The target is a leucine-rich repeat-containing protein from Pseudobacteriovorax antillogorgiicola.

Target sequence: MIDSIRLRILFLMSLIHSVSSYGTEKAACPEGQSWNDTWKACLLTIPSCAEQEYLDQASMTCKAIRSYVDKESCQRQGLRFDQKSRNCQPLNFVDRCESSEHSYDFLRTMSIIVNSLQAKSCREAFEEIERTKSLKLNDPHFVVGSLEPLRYLPNLEYLDLSYQRLDHIDDLSELKRLKTVVITGNDIQDLSPIKGIRGLQLIDHSDEDHSAPADNSLVY

Starting binder: MSKLVEQLAASYTRKQIIEIKQESHYLITDGEASEEQAIGYSQVIELLDMMLAVRKLKGMDEGEDQ

A model of the two together, with the target as the first chain:
Amino acid sequence: MIDSIRLRILFLMSLIHSVSSYGTEKAACPEGQSWNDTWKACLLTIPSCAEQEYLDQASMTCKAIRSYVDKESCQRQGLRFDQKSRNCQPLNFVDRCESSEHSYDFLRTMSIIVNSLQAKSCREAFEEIERTKSLKLNDPHFVVGSLEPLRYLPNLEYLDLSYQRLDHIDDLSELKRLKTVVITGNDIQDLSPIKGIRGLQLIDHSDEDHSAPADNSLVY
Amino acid sequence: MSKLVEQLAASYTRKQIIEIKQESHYLITDGEASEEQAIGYSQVIELLDMMLAVRKLKGMDEGEDQ
Repeated sequence: MIDSIRLRILFLMSLIHSVSSYGTEKAACPEGQSWNDTWKACLLTIPSCAEQEYLDQASMTCKAIRSYVDKESCQRQGLRFDQKSRNCQPLNFVDRCESSEHSYDFLRTMSIIVNSLQAKSCREAFEEIERTKSLKLNDPHFVVGSLEPLRYLPNLEYLDLSYQRLDHIDDLSELKRLKTVVITGNDIQDLSPIKGIRGLQLIDHSDEDHSAPADNSLVY
Repeated sequence: MSKLVEQLAASYTRKQIIEIKQESHYLITDGEASEEQAIGYSQVIELLDMMLAVRKLKGMDEGEDQ
């Protein structure tokens, strides 16, 4: 009804878009806004909960986590809190996979990988990581932004990166078990990162004229 | 930024994010958006994609199989 999706678009846009001509280096954001280094702009402030709180989606208010537990203390040390032992533990795969501290390109790519493993989350994908030997990231509608997340799949033997608009493959150098990699439909100039992989079969049919959309942005 | 995206990802359902993304795409392609408006809609789409990625990786979608 009046709960228009367009009102939500305008809200999100205002969160991203500062008063444009005034979003310079960090200095003078208007009240209710804070400087965001990624967009180089002042963004509207939404509630930021304290480290011992979480944001309740229903009320949009912060609620206390049980405060005698050192979850936040573990996080300040770069560690995770283990509920059973109630102690700090080293970060595991799930912690590193879930981290929102990664770049957008990493997050996008990691999400595509998790989907390709037919997993609903990093936690579910963890059960598949060690036995995953074949991965197809070849849907031109879901273009990866970074190959860095592939380091979590060290046992890969087959990798299809067709039509991913890649121009660099440096992150593949650590995948020493690769037997076949497909790079069809990319724009890779330097293949040296994979030359150290013994017995690797490289498949590149990029000379075939198969036009992908020229725009390198995400699917609209 | 990671805190903003994480908080926004928790504030919307997957269905809401997809609906907002679809309308934003429509406003670029079939609407009468100016060049500046189209840039703004594209930025919203990028933010929504970040939110979807965070939701996927953290398993936030699992309670919303609707």

All structures and effects on binding described here were computed, not measured.

The first variant changed the binder's tyrosine 12 to glutamate, with no expected effect on affinity. A salt bridge replaced the ring's contact with target Arg8, so this loop position seemed to tolerate either arrangement. The starting design remained the template, meaning the best design so far and the basis for the next variant.

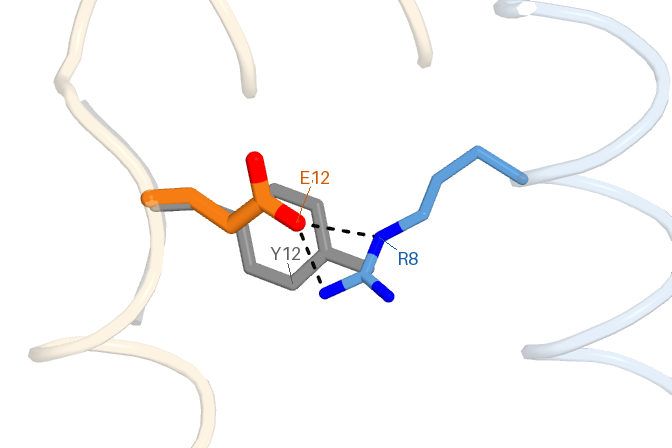
Tyrosine 12 to glutamate beside target Arg8, with the old binder overlaid on the new pose; close-ups show old side chains in gray, new ones in orange and target residues in blue. Only one of the repeated predictions is pictured each time, with dashes for its possible hydrogen bonds; a bond that most other predictions lack is treated as absent in the text.

Once leucine 47 to phenylalanine was introduced, the binder was predicted to be neither tighter nor weaker. The ring kept target Ile16 and reached Leu12, but the binder's Leu8 lost that same leucine, possibly offsetting the gain. Leu47 stayed.

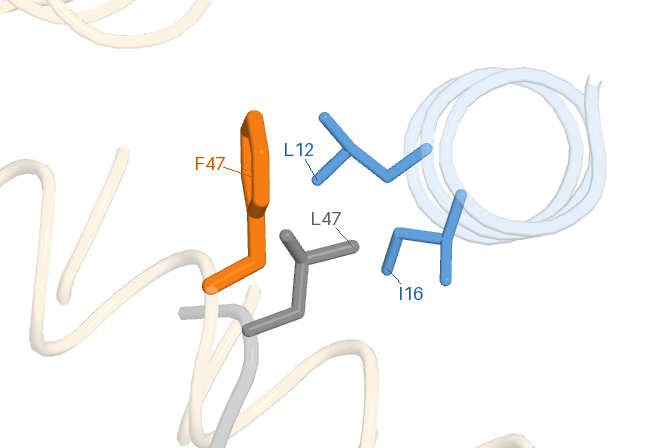
Leucine 47 to phenylalanine, with target Leu12 and Ile16.

With glutamate 23 to leucine and glutamate 46 to isoleucine, binding was likely to be better. Leu23, in the second helix, gave up a salt bridge to target Arg6 but still lay against Ile5, Arg6 and Ile9. Ile46, in the third, kept target Tyr104 and added Trp39. Uncharged side chains plausibly suited these greasy surroundings, though neither substitution was tested alone. Both entered the template.

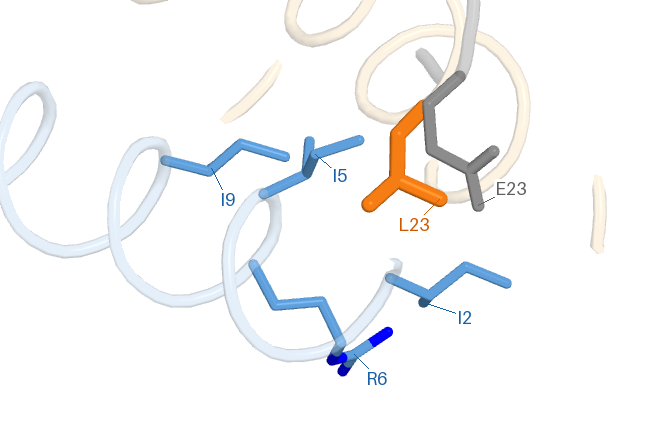
Glutamate 23 to leucine, with target Ile2, Ile5, Arg6 and Ile9.

Methionine 1 to tyrosine plus leucine 47 to glutamate was set against the new template, and its predicted binding was far inferior. The pose shifted, with Tyr1 leaving target Val19 and Trp39 for Ser100, His102 and Leu107. Glu47 touched Ile5 in place of the target's Leu12, Ile16 and Trp39. Putting a charge on that hydrophobic patch may have been costly, but the tyrosine could have contributed.

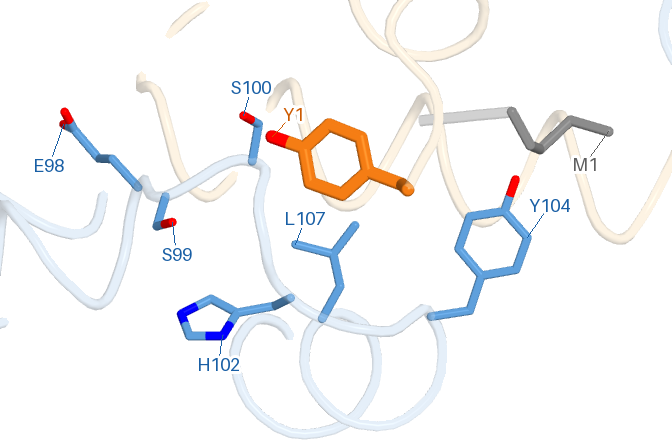
Methionine 1 to tyrosine, with the old binder overlaid on the new pose, near target Ser100, His102, Tyr104 and Leu107.

Lysine 56 to histidine came out as an upgrade to modelled binding. Late in the third helix, histidine preserved lysine's contacts with target Ser111, Asn115 and Lys120 and its hydrogen bond to the Ala119 backbone. It also hydrogen-bonded to Ser111 and reached Val114. A compact polar ring probably fitted this partly polar site better than a flexible positive chain beside target Lys120. His56 was carried forward.

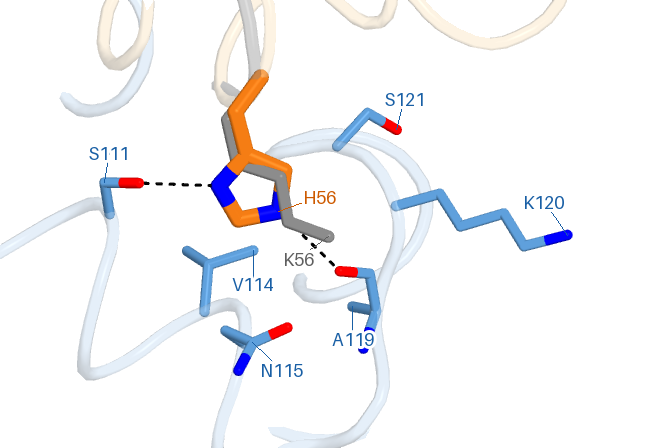
Lysine 56 to histidine among target Ser111, Val114, Asn115, Ala119 and Lys120.

For isoleucine 46 to tryptophan, the computed effect on affinity was detrimental. Both side chains rested on target Tyr104, so the extra bulk found no new partner. Elsewhere, binder Val44 gained target Ile9 while binder Val54 lost target Leu107. Ile46 stayed.

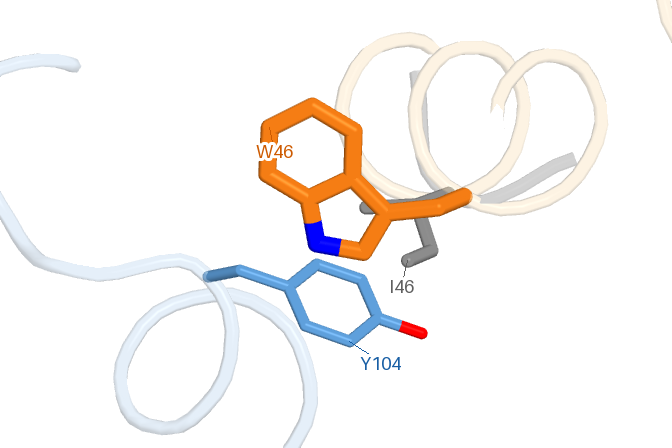
Isoleucine 46 to tryptophan beside target Tyr104.

Once leucine 8 to phenylalanine and aspartate 49 to proline were introduced, the predicted binding became much weaker. Each kept its target partners, Leu12 and Leu15 for position 8 and Tyr104 for position 49, but the binder's Ile20, Ile46 and Leu47 all lost contacts. Proline lacks the backbone NH that a helix needs, making it the likelier, though unproven, cause.

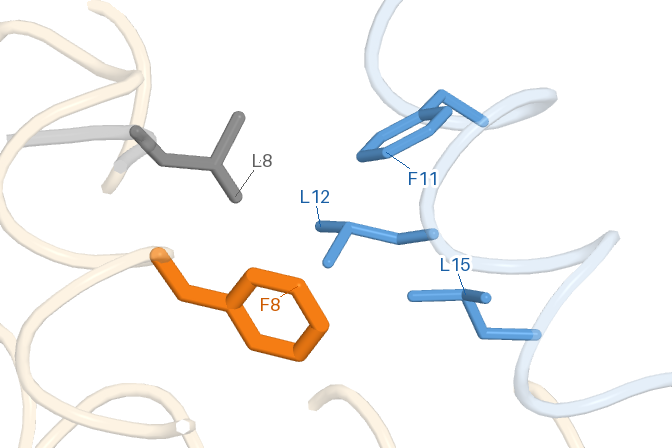
Leucine 8 to phenylalanine, with target Phe11, Leu12 and Leu15.

With glutamate 6 to serine, binding was likely to be poorer. From the first helix, glutamate had hydrogen-bonded to target Ser100, which serine only grazed. The shorter side chain apparently could not span the gap.

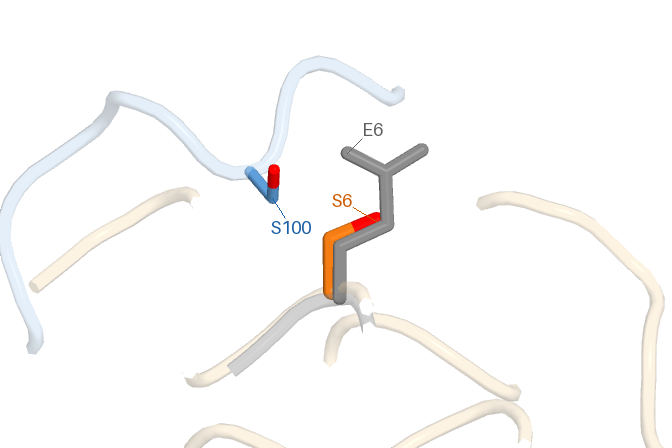
Glutamate 6 to serine opposite target Ser100.

The variant with isoleucine 20 to valine and alanine 53 to serine was compared with the template and predicted to bind less well. In a shifted pose, position 20 moved from target Ile5, Arg8 and Ile9 to Phe11, Leu12 and Leu15, while Ser53 stayed against Leu107. Either the smaller anchor or a hydroxyl against leucine could have been responsible.

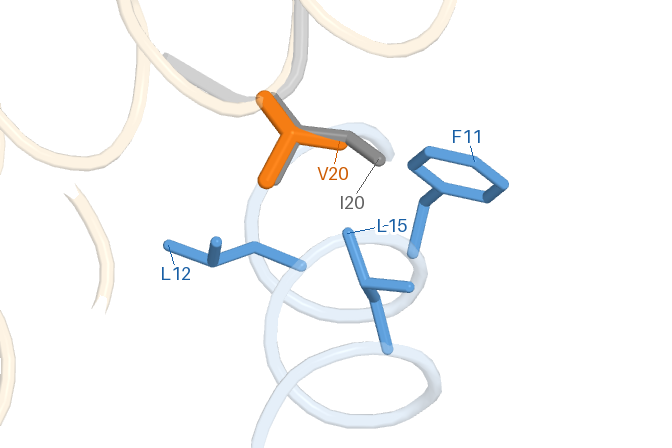
Isoleucine 20 to valine, with the old binder overlaid on the new pose, near target Phe11, Leu12 and Leu15.

Leucine 57 to methionine with glycine 59 to tryptophan amounted to a large downgrade in predicted binding. The binder could not be placed reliably, so its new contacts were unknown. Leu57 had nestled among target Glu98, Met110, Ser111, Val114 and Cys122, with a backbone hydrogen bond to Cys122, and Gly59 had just skirted Lys120 and Ser121. Disturbing that fit or crowding the adjoining loop might explain the result.

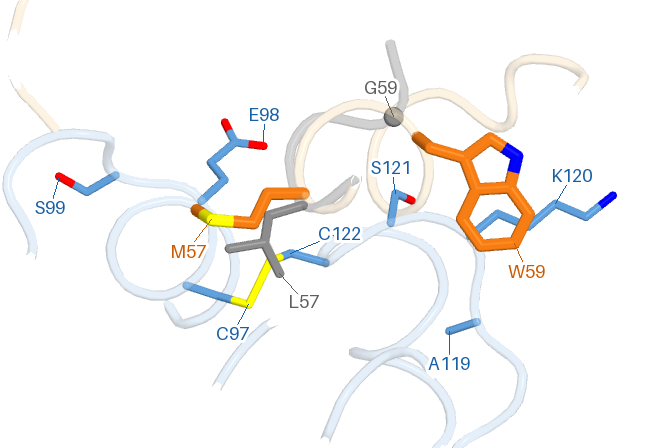
Leucine 57 to methionine and glycine 59 to tryptophan, overlaid on the earlier design's pose, near target Glu98, Lys120, Ser121 and Cys122.

For tyrosine 41 to histidine, the expected effect on affinity was beneficial. The smaller ring, in the third helix, kept target Met13 and let go of Ile9. Meanwhile, binder Ile18 and Asp49 picked up Val219 and Leu218, respectively, in the target's C-terminal tail. The gain may therefore have been indirect, since the local contacts did not explain it. His41 joined the template.

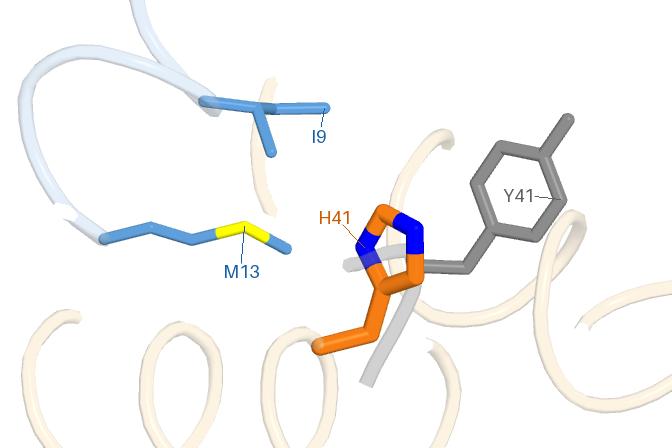
Tyrosine 41 to histidine, with target Ile9 and Met13.

Once isoleucine 46 to tryptophan and alanine 53 to methionine were introduced together, predicted affinity stayed about the same. Trp46 remained on target Tyr104, while Met53 extended beyond Leu107 to Tyr104, Arg108, Ser111 and Val219. The pose shifted, exchanging some contacts for others around the target's tail. The template was unchanged.

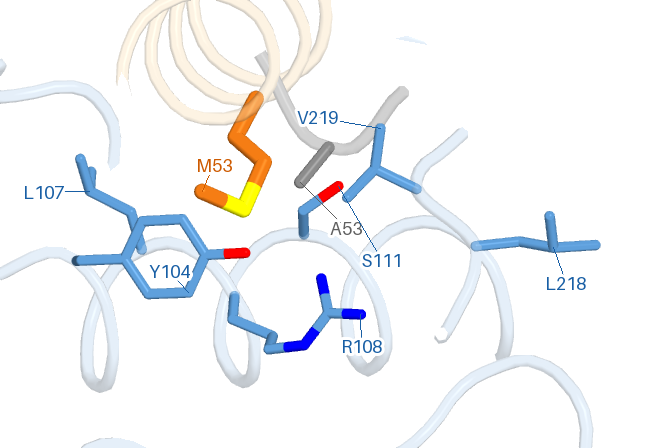
Alanine 53 to methionine in the double variant, with target Tyr104, Leu107, Arg108, Ser111, Leu218 and Val219.

With alanine 53 to methionine alone, binding was likely to be far poorer. Methionine again spread over target Tyr104, Leu107, Arg108 and Ser111, but binder Asp49 lost target Tyr104 and Leu218, and binder Ile18 lost target Val219. The long side chain may have crowded the interface in a way that the shifted pose with Trp46 relieved. Evidently the effects of these substitutions depended on context.

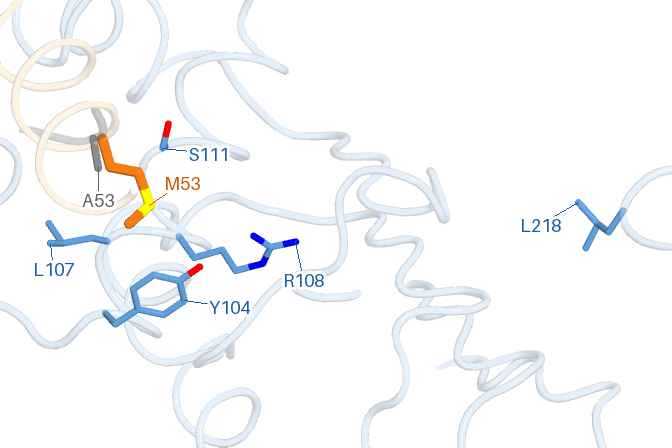
Alanine 53 to methionine alone, with target Tyr104, Leu107, Arg108, Ser111 and Leu218.

Leucine 57 to isoleucine plus glutamate 62 to leucine was weighed against the template, and its modelled binding was far inferior. Ile57 kept the backbone bond to target Cys122 but no longer reached Val114. Leu62, in the C-terminal loop, still touched target Lys120 and removed a negative charge near Glu124, though it also gave up any attraction to the lysine. Isoleucine's earlier branching may have fitted poorly, but the two effects were not separated.

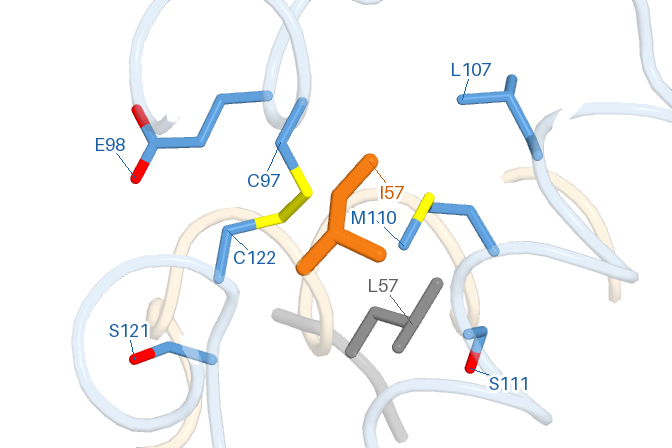
Leucine 57 to isoleucine, with target Glu98, Leu107, Met110, Ser111 and Cys122.

Isoleucine 20 to methionine counted as a downgrade to predicted binding. Methionine kept target Arg8 and Ile9 but traded Ile5 for Leu12. Binder Asp49 gained a hydrogen bond to target Tyr104 and lost Leu218. The stiffer, branched isoleucine may simply have fitted this surface better.

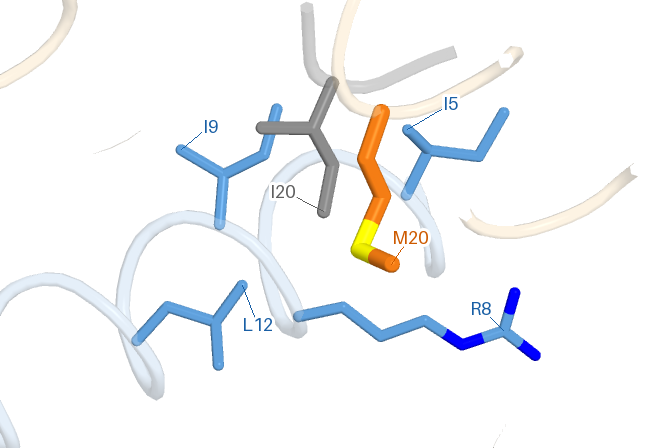
Isoleucine 20 to methionine, with target Ile5, Arg8, Ile9 and Leu12.

For isoleucine 20 to methionine combined with leucine 27 to phenylalanine, the computed effect on affinity was detrimental. Here Met20 kept isoleucine's target partners, so losing Ile5 could not be a general explanation. Phe27, like leucine, only brushed target Arg6, and the contacts with target Leu218 and Val219 disappeared.

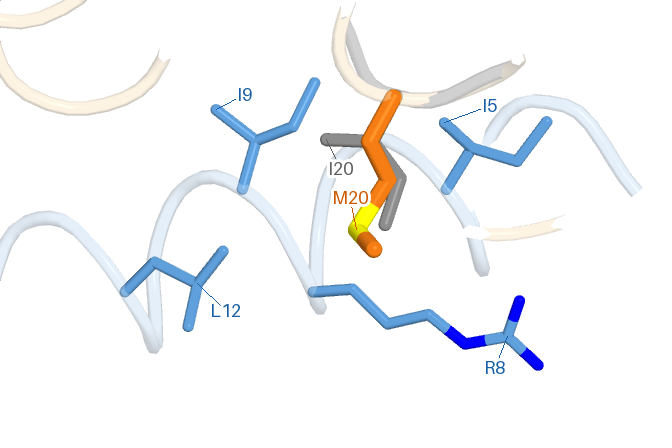
Isoleucine 20 to methionine in the double variant, with target Ile5, Arg8, Ile9 and Leu12.

Once leucine 27 to phenylalanine was introduced by itself, the binder was predicted to be weaker. The ring, on the second helix, now lay against target Arg6, but binder Ile18 lost target Val219. The added contact apparently did not make up for changes elsewhere.

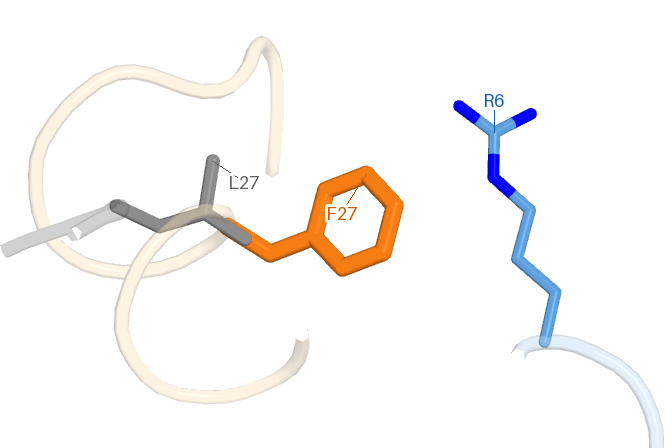
Leucine 27 to phenylalanine beside target Arg6.

With glutamine 7 to methionine, binding was likely to be poorer. Neither side chain made lasting contact with the target from this spot in the first helix. The contacts with target Leu218 and Val219 went, as did the hydrogen bond from binder His56 to the target's Ser111 backbone, for no obvious structural reason.

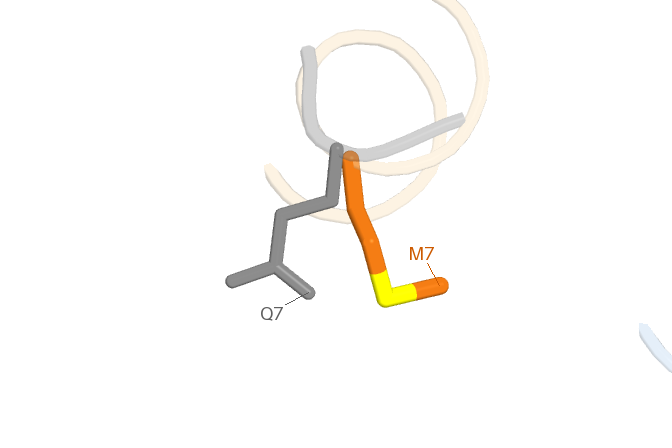
Glutamine 7 to methionine, with the old binder overlaid on the new pose and no target residue close enough to draw.

The best design overall carried glutamate 23 to leucine, tyrosine 41 to histidine, glutamate 46 to isoleucine and lysine 56 to histidine. It had a confidently modelled interface and was predicted to bind far better than the starting binder.

Final binder: MSKLVEQLAASYTRKQIIEIKQLSHYLITDGEASEEQAIGHSQVIILLDMMLAVRHLKGMDEGEDQ

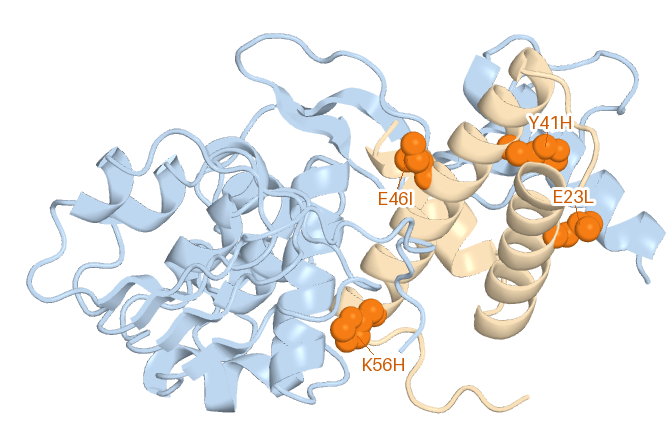
The final complex, with the target in pale blue, the binder in pale orange and the side chains that differ from the start as orange spheres.

Overall, the predictions favored a mostly hydrophobic cover for the target's N-terminal helix. Binder Ile20 and Leu23 lay over target Ile5 and Ile9, while binder Leu8, Val44, Leu47 and Leu48 gathered around target Leu12. Position 47 also accepted phenylalanine, and histidine was preferred to tyrosine beside target Met13.

Along the target's helix from Tyr104 to Asn115, they favored moderate sizes: isoleucine at binder position 46, alanine at 53, and leucine at 57 followed closely by Gly59. The useful polar residues were binder His56, bonding to target Ser111 and Ala119, and binder Glu6, long enough to reach target Ser100.

They argued against extra bulk at binder position 27, or at 46 or 53 alone, and against methionine at 7 or 20. On the weaker evidence of paired substitutions, they also disfavored a charge at 47, proline within the third helix and changes around Leu57. Several variants with weaker predicted binding lost touch with target Leu218 or Val219, so a new local contact was best judged by what happened across the whole interface.